# Editing an antibody Fv against the circadian clock protein KaiB

The target, KaiB: MKQQDLNSEKKPKEKQKKSDKDKWILRLYVAGQTPKAVTAFDNLTKICEDQLKGKYAIEVIDLMKNPQLGAADQIFALPTLVRKLPVPVRKIIGDLSNTERVLIGLDLRPAE

The starting Fv: VH: EVQLQQSGPVLVKPGASVKISCKASGYTSTDDFMHWVRQSNGKSLEWIGRINAGNGKPSYKHNFKDKASLTVDKSSSTAYMELHSLTSEDSAVYYCARGAFEYWGQGTTLTVSS VL: QAVVTQESALTTSPGETVTLTCRSSTGAVGNHHFVNWVQEKPDHLFTGLIAGLENRLPGVPARFSGSLIGDKAALTITGAQTEDEAIYFCALLYGGVWVFGGGTKLTVL

Modelled complex:
């Protein structure tokens, strides 16, 4: 029983008990344990703990064994982060080393 | 065939530093990790750190940050680990391992004896 | 500090199926741990078997497979052979740091 709750929006919903539907579902597609893949996961985890603590789940999908798992999200480059929830779907390619770009791409920070 | 050849065994006194080498030959990716791992008491494995062989950026387990320094020389395909301020507790067999731990060096026995 | 726990010893016979497990002190094992399995044979001969939970490395016999069983990672040897007598380690990734289990000594009699 543990869920890291972290409000990701600047005006979170008033009722936390009814906002379980606001849990973020993030998929990180990788091709094995390359430096880019590990860097992407470390960066994603840090962002999620800072911004979404308790309100996210990260699914890591390794396409080395099962390349077809990337077809539904149209994965053409690796690593790729896909936000499945909340809609709309967002994709960010690479090792996620530019934190500002990732925050903007995930709608966690307004573009400037 | 990928091979990782490590430098020979080392006997040193406490307080010394030593540098262990790991030369890669055969097919290897330039954008891959070289890991360093030690084995104490003939069984326990302890990850020390890794270095990105492509950009030379190291990463360490926290308790090894002041004990180990990792470097790589891309022109010779050789990774190095320098161990500092050695004590008898650092006596172990030290291994390099490539990528997802698929290829390992033969090990370097380090003995720290007063 | 995360702790990775393995059975200390298991015994099997040629032709039998044996499963080694790998447990994380932080909770259920998943793909984000990038579970690796490594075999140590006598005279410090280390060879990788499985990477990223399920991916059999090149040259590794098909009798070796990696999976999740409940909250644990598992290495299954289907039809164990006498040459499979070895020590088997799992390694899990935690925030950029690898942690090895204590190793399972597999005896094949």
């Amino acid at each position: 029983m543990k869920q890291q709750d972290l409000n990701s929006e600047k005006k979170p919903k008033e009722k936390q008990k009814k906002s379980d539907k606001d849990k973020w579902i993030l998929r990180l597609y990788v091709a094995g344990q390359t430096p880019k893949a590990v860097t992407a996961f470390d960066n994603l985890t840090k962002i999620c703990e800072d911004q979404l603590k308790g309100k996210y789940a990260i699914e890591v999908i390794d396409l080395m064994k099962n390349p077809q798992l990337g077809a539904a999200d149209q994965i053409f480059a690796l690593p790729t982060l896909v936000r499945k929830l909340p809609v709309p779907v967002r994709k960010i390619i690479g090792d996620l080393s530019n934190t500002e770009r990732v925050l903007i791409g995930l709608d966690l920070r307004p573009a400037e | 065939e990928v091979q990782l050849q490590q430098s020979g065994p080392v006997l040193v006194k406490p307080g010394a530093s030593v540098k262990i080498s790991c030369k890669a030959s055969g097919y290897t990716s330039t954008d891959d990790f070289m890991h360093w791992v030690r084995q104490s008491n003939g069984k326990s494995l302890e990850w020390i750190g890794r270095i990105n062989a492509g950009n030379g950026k190291p990463s360490y387990k926290h308790n090894f940050k002041d004990k180990a320094s990792l470097t790589v020389d891309k022109s010779s395909s050789t990774a190095y680990m320098e161990l500092h301020s050695l004590t008898s507790e650092d006596s172990a067999v030290y291994y390099c391992a490539r990528g997802a731990f698929e290829y390992w060096g033969q090990g370097t026995t380090l003995t720290v004896s007063s | 500090q995360a702790v990775v726990t393995q059975e200390s010893a298991l015994t099997t016979s040629p032709g039998e199926t044996v499963t080694l497990t790998c447990r994380s002190s932080t909770g259920a094992v998943g793909n984000h741990h990038f579970v690796n399995w490594v075999q140590e044979k006598p005279d410090h001969l280390f060879t990788g078997l499985i990477a990223g939970l399920e991916n059999r490395l090149p040259g590794v016999p098909a009798r070796f497979s990696g999976s999740l069983i409940g909250d644990k990672a598992a290495l299954t040897i289907t039809g164990a052979q006498t040459e499979d007598e070895a020590i088997y380690f799992c390694a899990l990734l935690y925030g950029g740091v690898w942690v090895f289990g204590g190793g399972t000594k597999l005896t094949v009699l």

HC and LC mark the antibody's heavy and light chains, each numbered sequentially, and residues without a chain label belong to KaiB. All structures and outcomes here are computed, and none has been checked by experiment.

The starting Fv covers a KaiB helix bearing Pro35, Val38, Phe41 and Asp42. HC Phe33 rests against Pro35 and Val38, and HC Arg50 forms a salt bridge with Asp42. Both chains meet the loop residue Gln33, while the LC also reaches Val60, Asp62 and Lys65. Each design is built from the best so far, called the reference, and compared with it.

## Design 1: LC Asn31→Phe, LC His32→Lys, LC Gly96→Ser

In CDR-L1, LC Asn31 hydrogen-bonds to the Val60 backbone and LC His32 lies against Phe41 and Val60. In CDR-L3, the LC Gly96 backbone bonds to Asp42.

Predicted binding is greatly reduced, and the model finds no reliable pose. Three contacting residues change at once, so none can be singled out.

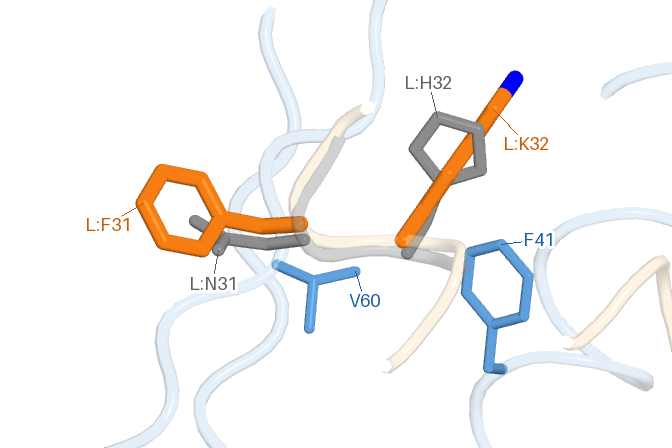
LC Asn31→Phe and LC His32→Lys overlaid on the reference pose near Phe41 and Val60, with old side chains gray, new ones orange and KaiB residues blue. Dashes in these pictures mark polar contacts in a single prediction; the description keeps to bonds found in a majority of the models.

## Design 2: HC Phe33→Tyr, LC Asn36→Asp, LC Gly96→Ser

HC Phe33, the CDR-H1 ring on Pro35 and Val38, gains a hydroxyl. LC Asn36, which hydrogen-bonds to Gln33, gains a charge, and LC Gly96 at Asp42 gains a side chain.

This is a far poorer predicted binder, with no dependable pose. Burying the added polar groups may be costly, but there are no contacts to confirm it.

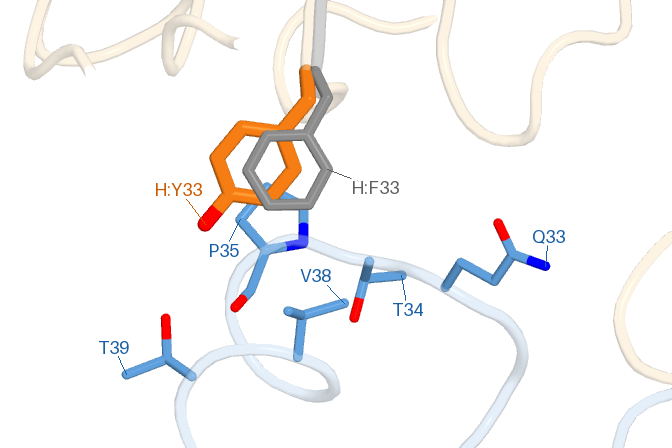
HC Phe33→Tyr overlaid on the reference pose beside Pro35 and Val38.

## Design 3: HC Asp31→Ser, LC Ala51→Val, LC Gly52→Val, LC Gly95→Arg

All four old residues only graze KaiB: HC Asp31 at Pro35, framework residue LC Ala51 at Gln33, LC Gly52 at Gln33 and Asp62, and LC Gly95 at Asp42.

By the model, the design is much less likely to bind, and its placement is uncertain. The three LC edits add bulk where there may be little room.

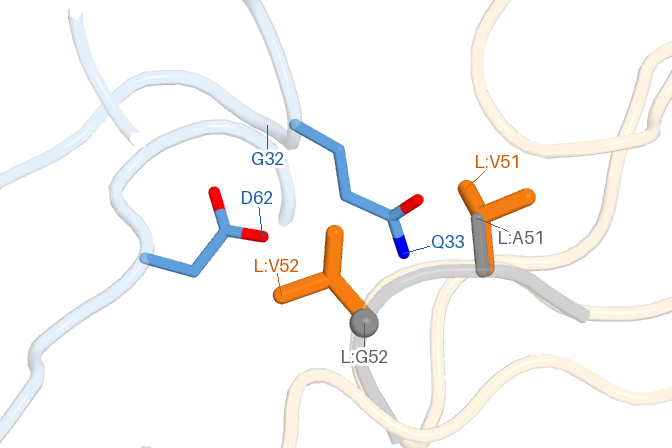
LC Gly52→Val and LC Ala51→Val overlaid on the reference pose near Gln33 and Asp62.

## Design 4: HC Thr30→Lys, HC Asn52→Asp, LC Glu54→Leu, LC Tyr94→Pro

HC Asn52 in CDR-H2 touches Pro35, and LC Glu54 in CDR-L2 lies against Lys65, bonding to it through its own backbone. HC Thr30 and LC Tyr94 have no lasting contact.

Predicted binding falls sharply, and no clear pose emerges. A carboxylate may suit nonpolar Pro35 poorly, or the new proline may distort CDR-L3.

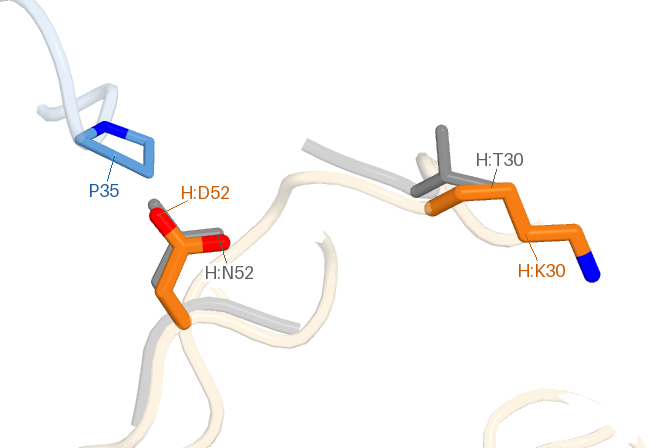
HC Asn52→Asp and HC Thr30→Lys overlaid on the reference pose near Pro35.

## Design 5: HC Asn52→Ile, HC Ala53→Ile, LC Asn31→Phe, LC Phe34→Ile

HC Asn52 touches Pro35, while HC Ala53 has no steady partner. LC Asn31 bonds to the Val60 backbone, and LC Phe34 lies against Val30, Gln33 and Val60.

The result is a better predicted binder, and all four edits enter the reference. In a shifted pose, HC Ile52 meets Pro35 and HC Ile53 remains free. LC Phe31 rests on Glu59 and pairs backbones with Val60, while LC Ile34 touches Gln33 and Phe41. LC His32 moves from Phe41 to Ile58, and the HC Arg50 salt bridge disappears. Better nonpolar packing plausibly outweighs that loss, although no single edit can claim the gain.

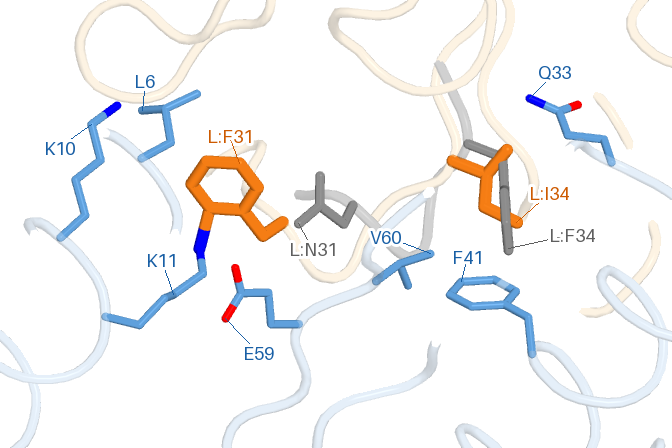
LC Asn31→Phe and LC Phe34→Ile near Gln33, Phe41, Glu59 and Val60, with the old binder overlaid on the new pose.

## Design 6: HC Phe33→Asn, LC Phe31→Tyr, LC Asn36→Val

HC Phe33 now covers Thr34, Pro35 and Val38. LC Phe31 contacts Glu59 and Val60, and LC Asn36 bonds to Gln33.

Predicted binding is essentially unchanged, so the reference stays. The Fv adopts a different pose, with HC Asn33 touching Thr39 and hydrogen-bonding to Asn43. LC Tyr31 makes only glancing contacts, and LC Val36 none that persist. The new arrangement apparently compensates, which says little about how these edits would fit the old one.

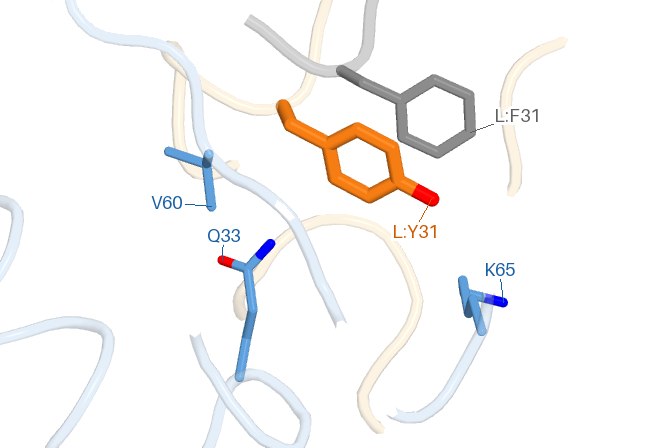
LC Phe31→Tyr near Gln33, Val60 and Lys65, with the old binder overlaid on the new pose.

## Design 7: LC Ala51→Asn, LC Glu54→Asn, LC Gly96→Arg

LC Ala51 brushes Gln33, LC Glu54 brushes Met1, and the LC Gly96 backbone bonds to Asp42.

The model rates this design far less likely to bind. LC Arg96 does form a salt bridge with Asp42, while LC Asn51 still grazes Gln33 and LC Asn54 has no partner. However, the pose shifts, breaking the LC Phe31 backbone bond to Val60 and the LC Leu93 contact with Phe41. The new charge pair seems not to repay these losses.

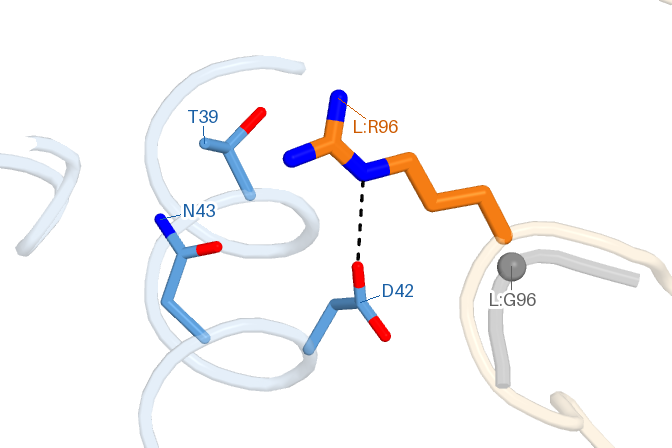
LC Gly96→Arg beside Thr39, Asp42 and Asn43.

## Design 8: HC Asp31→Arg, LC Phe31→Lys, LC Ala51→Lys, LC Trp98→Thr

LC Phe31 contacts Glu59 and Val60. The others touch lightly, HC Asp31 at Thr34 and Pro35, and LC Ala51 and LC Trp98 at Gln33.

Predicted binding is much weaker, with no trustworthy pose. Removing two aromatic side chains and adding three positive ones could disturb both packing and charge balance.

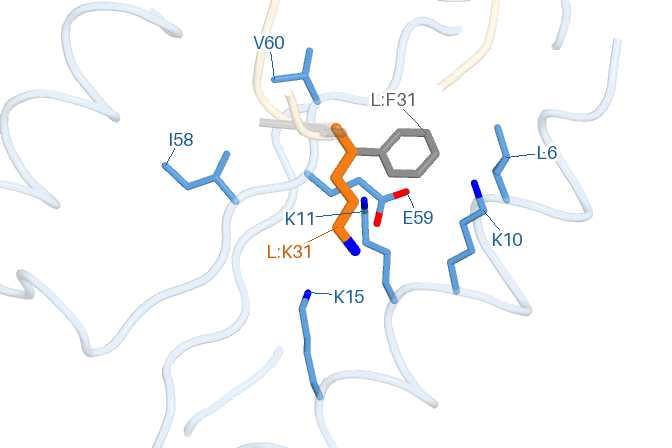
LC Phe31→Lys overlaid on the reference pose near Ile58, Glu59 and Val60.

## Design 9: LC His32→Lys, LC Gly96→Ser

LC His32 lies against Ile58, and LC Gly96 bonds to Asp42 through its backbone.

The pair gives a far poorer predicted binder that the model cannot place reliably. A lysine may lack a charge partner in this pose, but its effect cannot be separated from the serine's.

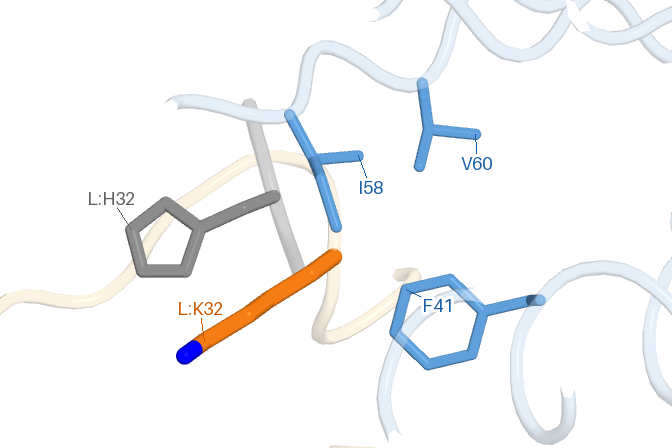
LC His32→Lys overlaid on the reference pose near Phe41, Ile58 and Val60.

## Design 10: LC Glu54→Asp, LC Tyr94→Trp, LC Gly96→Ser

LC Glu54 skims Met1, LC Tyr94 has no steady contact, and LC Gly96 has its backbone bond to Asp42.

Predicted binding is improved, and the reference takes up all three edits. LC Trp94 reaches Glu49 farther along the helix, LC Ser96 touches and hydrogen-bonds to Asp42, and the LC Asp54 backbone bonds to Lys65. The pose shifts again, moving the LC Phe31 backbone bond from Val60 to Ile58 and LC His32 onto Tyr56. The wider grip on the helix may explain the gain. Since LC Ser96 also appears in three much poorer predicted binders, its value probably depends on its company.

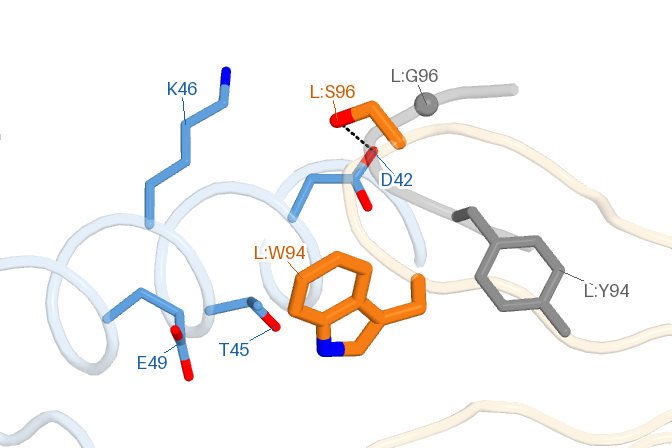
LC Gly96→Ser and LC Tyr94→Trp beside Asp42, Thr45, Lys46 and Glu49.

## Design 11: HC Asp32→Met, HC Ala100→Thr, LC Gly30→Arg, LC Ala51→Ile

HC Ala100 in CDR-H3 sits against Gln33. HC Asp32, LC Gly30 and LC Ala51 graze Pro35, Ile58 and Gln33, respectively.

By the model, binding becomes far less likely, and no pose is convincing. Every edit enlarges a side chain, so crowding, particularly around Gln33, is a possible cause.

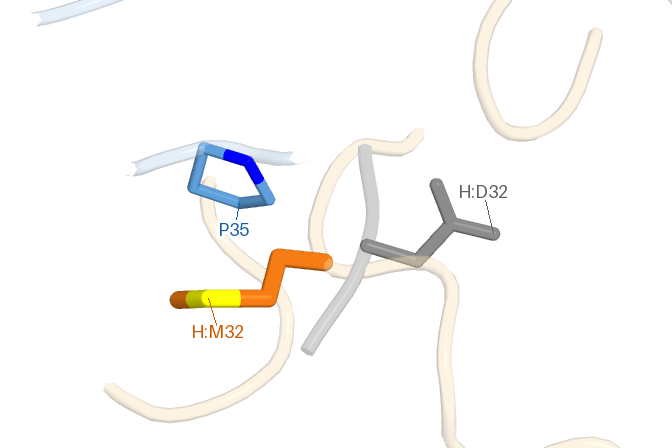
HC Asp32→Met overlaid on the reference pose near Pro35.

## Design 12: LC Phe31→Asn, LC Ile34→Phe, LC Ser96→Gly

These edits restore three starting residues. LC Phe31 spans Ala57, Ile58 and Glu59 and pairs backbones with Ile58, LC Ile34 touches Gln33 and Phe41, and LC Ser96 bonds to Asp42.

Predicted binding is greatly reduced. LC Phe34 spreads across Gln33, Ala37, Val38, Phe41 and Val60, and LC Gly96 regains its backbone bond, but LC Asn31 scarcely reaches Ile58. Broader contact at the helix apparently cannot replace the hold on the strand, although the three edits are not tested separately.

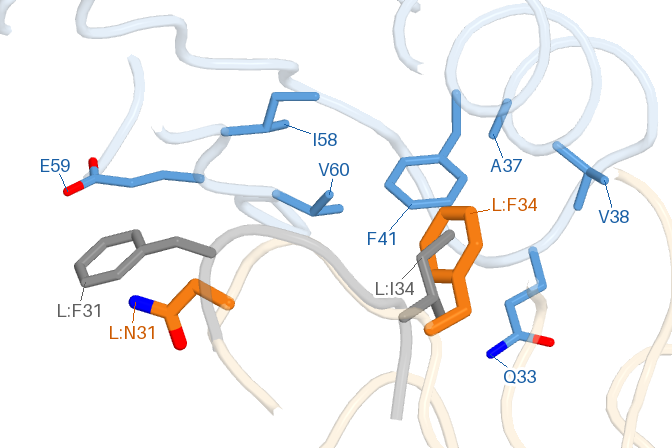
LC Ile34→Phe and LC Phe31→Asn near Gln33, Val38, Phe41 and Ile58.

## Design 13: HC Asp32→Glu, LC Asn36→Asp, LC Arg56→Lys

HC Asp32 grazes Pro35, LC Asn36 bonds to Gln33, and LC Arg56 lies near the like-charged Lys65.

This is a poorer predicted binder. HC Glu32 still grazes Pro35, LC Asp36 keeps the Gln33 bond, and LC Lys56 brushes Lys65. Elsewhere, LC Phe31 loses its backbone bond and LC Ile34 leaves Gln33, as LC Trp98 settles against it. Conservative edits may thus loosen neighboring contacts, but the cause here is unclear.

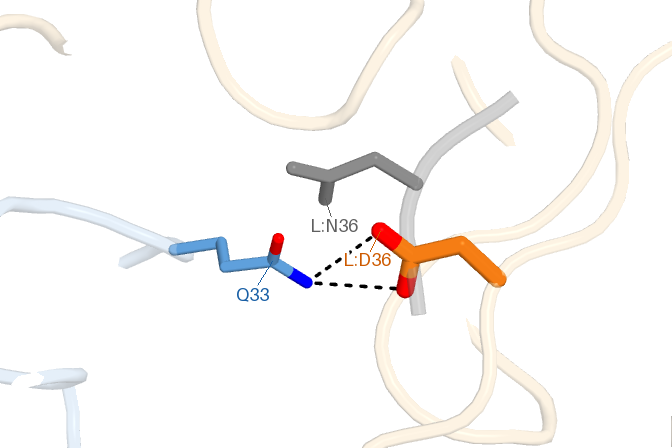
LC Asn36→Asp beside Gln33.

## Design 14: HC Asp31→Glu, HC Phe33→Leu, LC Arg56→His

HC Phe33 covers Thr34, Pro35 and Val38, and HC Asp31 skims the first two. LC Arg56 sits close to Lys65.

Predicted binding drops steeply, leaving no reliable pose. Leucine stays nonpolar but lacks the flat ring that can stack on proline, which may matter in this orientation.

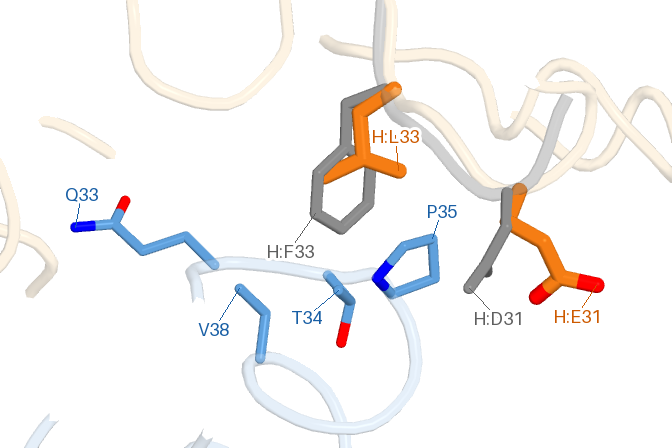
HC Phe33→Leu and HC Asp31→Glu overlaid on the reference pose near Thr34, Pro35 and Val38.

## Design 15: LC His32→Lys, LC Gly95→Ala

LC His32 rests on Tyr56, and LC Gly95 has no lasting contact.

The design is more likely to bind, by the model, and becomes the reference. LC Lys32 keeps Tyr56 and forms a salt bridge with Glu49, while LC Ala95 stays clear of KaiB. LC Phe31 gains Tyr56 but loses its backbone bond, LC Asn55 meets Lys65, and LC Ile34 and LC Leu93 release Gln33 and Phe41, respectively.

The same lysine appears in designs 1 and 9, both far poorer predicted binders. The intervening shift in pose probably brings Glu49 within its reach, though the alanine may also help by stiffening its loop.

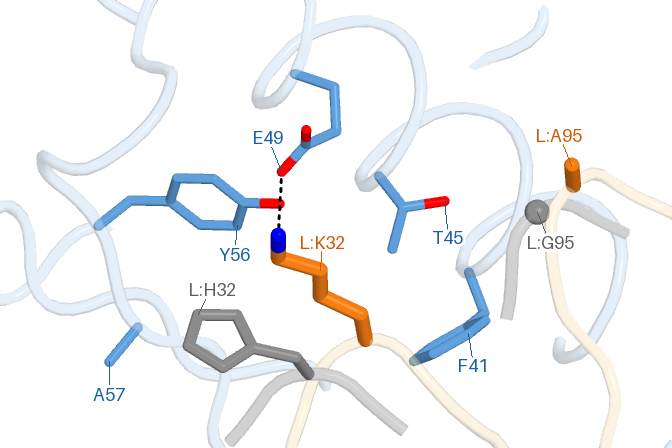
LC His32→Lys and LC Gly95→Ala near Phe41, Glu49 and Tyr56.

## Design 16: LC Lys32→Thr, LC Asn36→Met, LC Leu53→Gln, LC Asp54→Glu

LC Lys32 engages Glu49 and Tyr56, and LC Asn36 bonds to Gln33. LC Leu53 has no steady partner, and LC Asp54 brushes Lys65.

A far poorer predicted binder results, with an uncertain pose. Threonine cannot form the salt bridge and methionine is a poor hydrogen-bond partner, so two polar anchors are probably lost together.

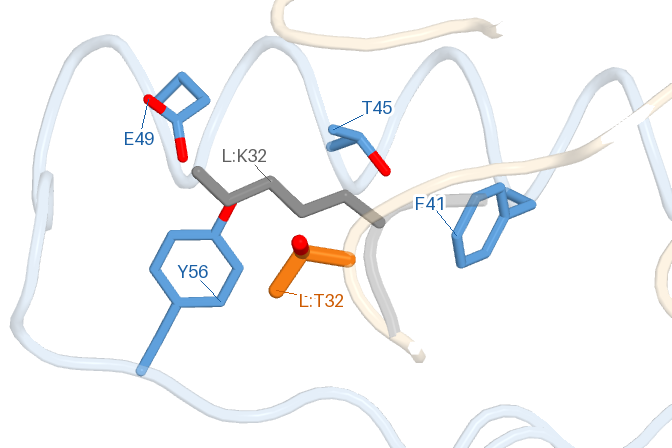
LC Lys32→Thr near Phe41, Thr45, Glu49 and Tyr56.

## Design 17: HC Asp32→Asn, HC Phe33→Leu

HC Asp32 lightly touches Pro35, and HC Phe33 covers Pro35 and Val38.

Predicted binding is strongly reduced, and the model settles on no pose. The echo of design 14 suggests that this orientation needs the ring. Yet every design that edits HC Asp32 is also a poorer predicted binder, so either edit could be responsible.

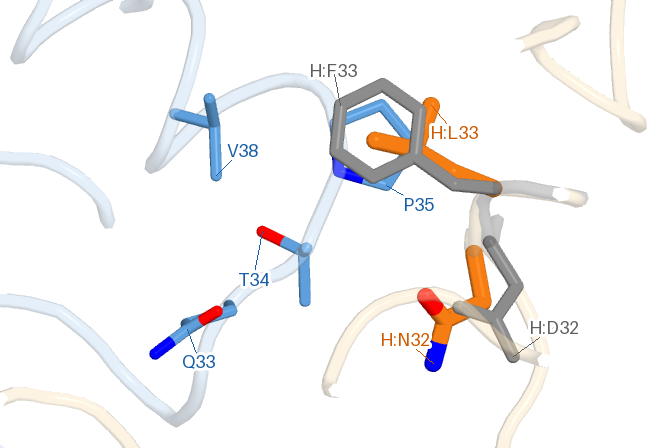
HC Phe33→Leu and HC Asp32→Asn overlaid on the reference pose near Pro35 and Val38.

## Design 18: HC Asp32→Gly, LC Phe31→Tyr, LC Ile34→Tyr, LC Asp54→Gln

LC Phe31 lies along Tyr56, Ala57 and Ile58, and LC Ile34 touches Phe41. HC Asp32 and LC Asp54 graze Pro35 and Lys65, respectively.

The model makes this design much less likely to bind and offers no dependable pose. The tyrosines may put hydroxyls and extra bulk against a nonpolar surface, and glycine may loosen CDR-H1.

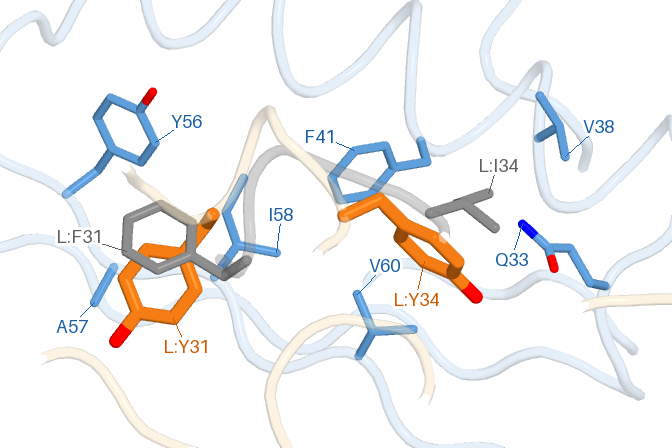
LC Phe31→Tyr and LC Ile34→Tyr near Phe41, Tyr56, Ala57 and Ile58.

## The resulting Fv

Design 15 is the best overall, a far better predicted binder than the starting Fv, with a confidently modelled interface. It carries HC Asn52→Ile and Ala53→Ile, together with LC Asn31→Phe, His32→Lys, Phe34→Ile, Glu54→Asp, Tyr94→Trp, Gly95→Ala and Gly96→Ser.

Its sequence: VH: EVQLQQSGPVLVKPGASVKISCKASGYTSTDDFMHWVRQSNGKSLEWIGRIIIGNGKPSYKHNFKDKASLTVDKSSSTAYMELHSLTSEDSAVYYCARGAFEYWGQGTTLTVSS VL: QAVVTQESALTTSPGETVTLTCRSSTGAVGFKHIVNWVQEKPDHLFTGLIAGLDNRLPGVPARFSGSLIGDKAALTITGAQTEDEAIYFCALLWASVWVFGGGTKLTVL

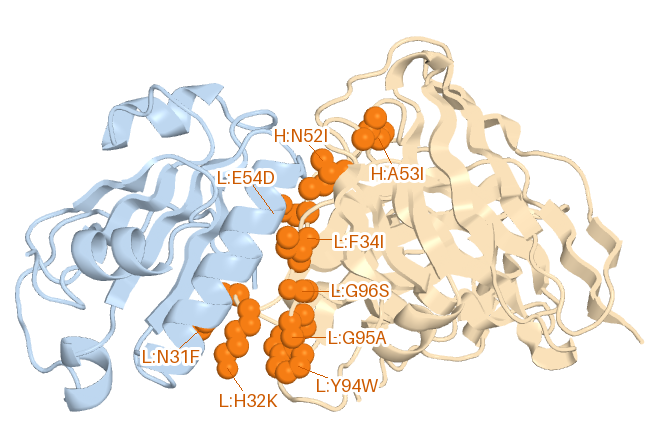
The whole final complex, with KaiB pale blue, the Fv pale orange and side chains that differ from the start as orange spheres.

## What KaiB wants from a binder

The predictions favor nonpolar packing along the helix and the nearby strand. HC Phe33 supplies a ring for Pro35 and Val38, HC Ile52 an aliphatic side chain for Pro35, and LC Ile34 another for Phe41. LC Phe31 covers the strand from Tyr56 to Ile58.

Around these, the model favors well-placed polar partners: a long, positive LC Lys32 for Glu49, a small LC Ser96 hydrogen-bonding to Asp42, and the LC Asn36 amide for Gln33. Small HC Ala100 also meets Gln33, and LC Asn55 rests against Lys65.

Because the edits come in groups, the cautions are tentative. The predictions disfavor designs that enlarge LC Ala51, replace HC Asp32, put leucine at HC 33 or trade LC Phe31 for asparagine or lysine. They also give no automatic reward for a new salt bridge or broader contact, which seems to help only when the rest of the interface stays well seated.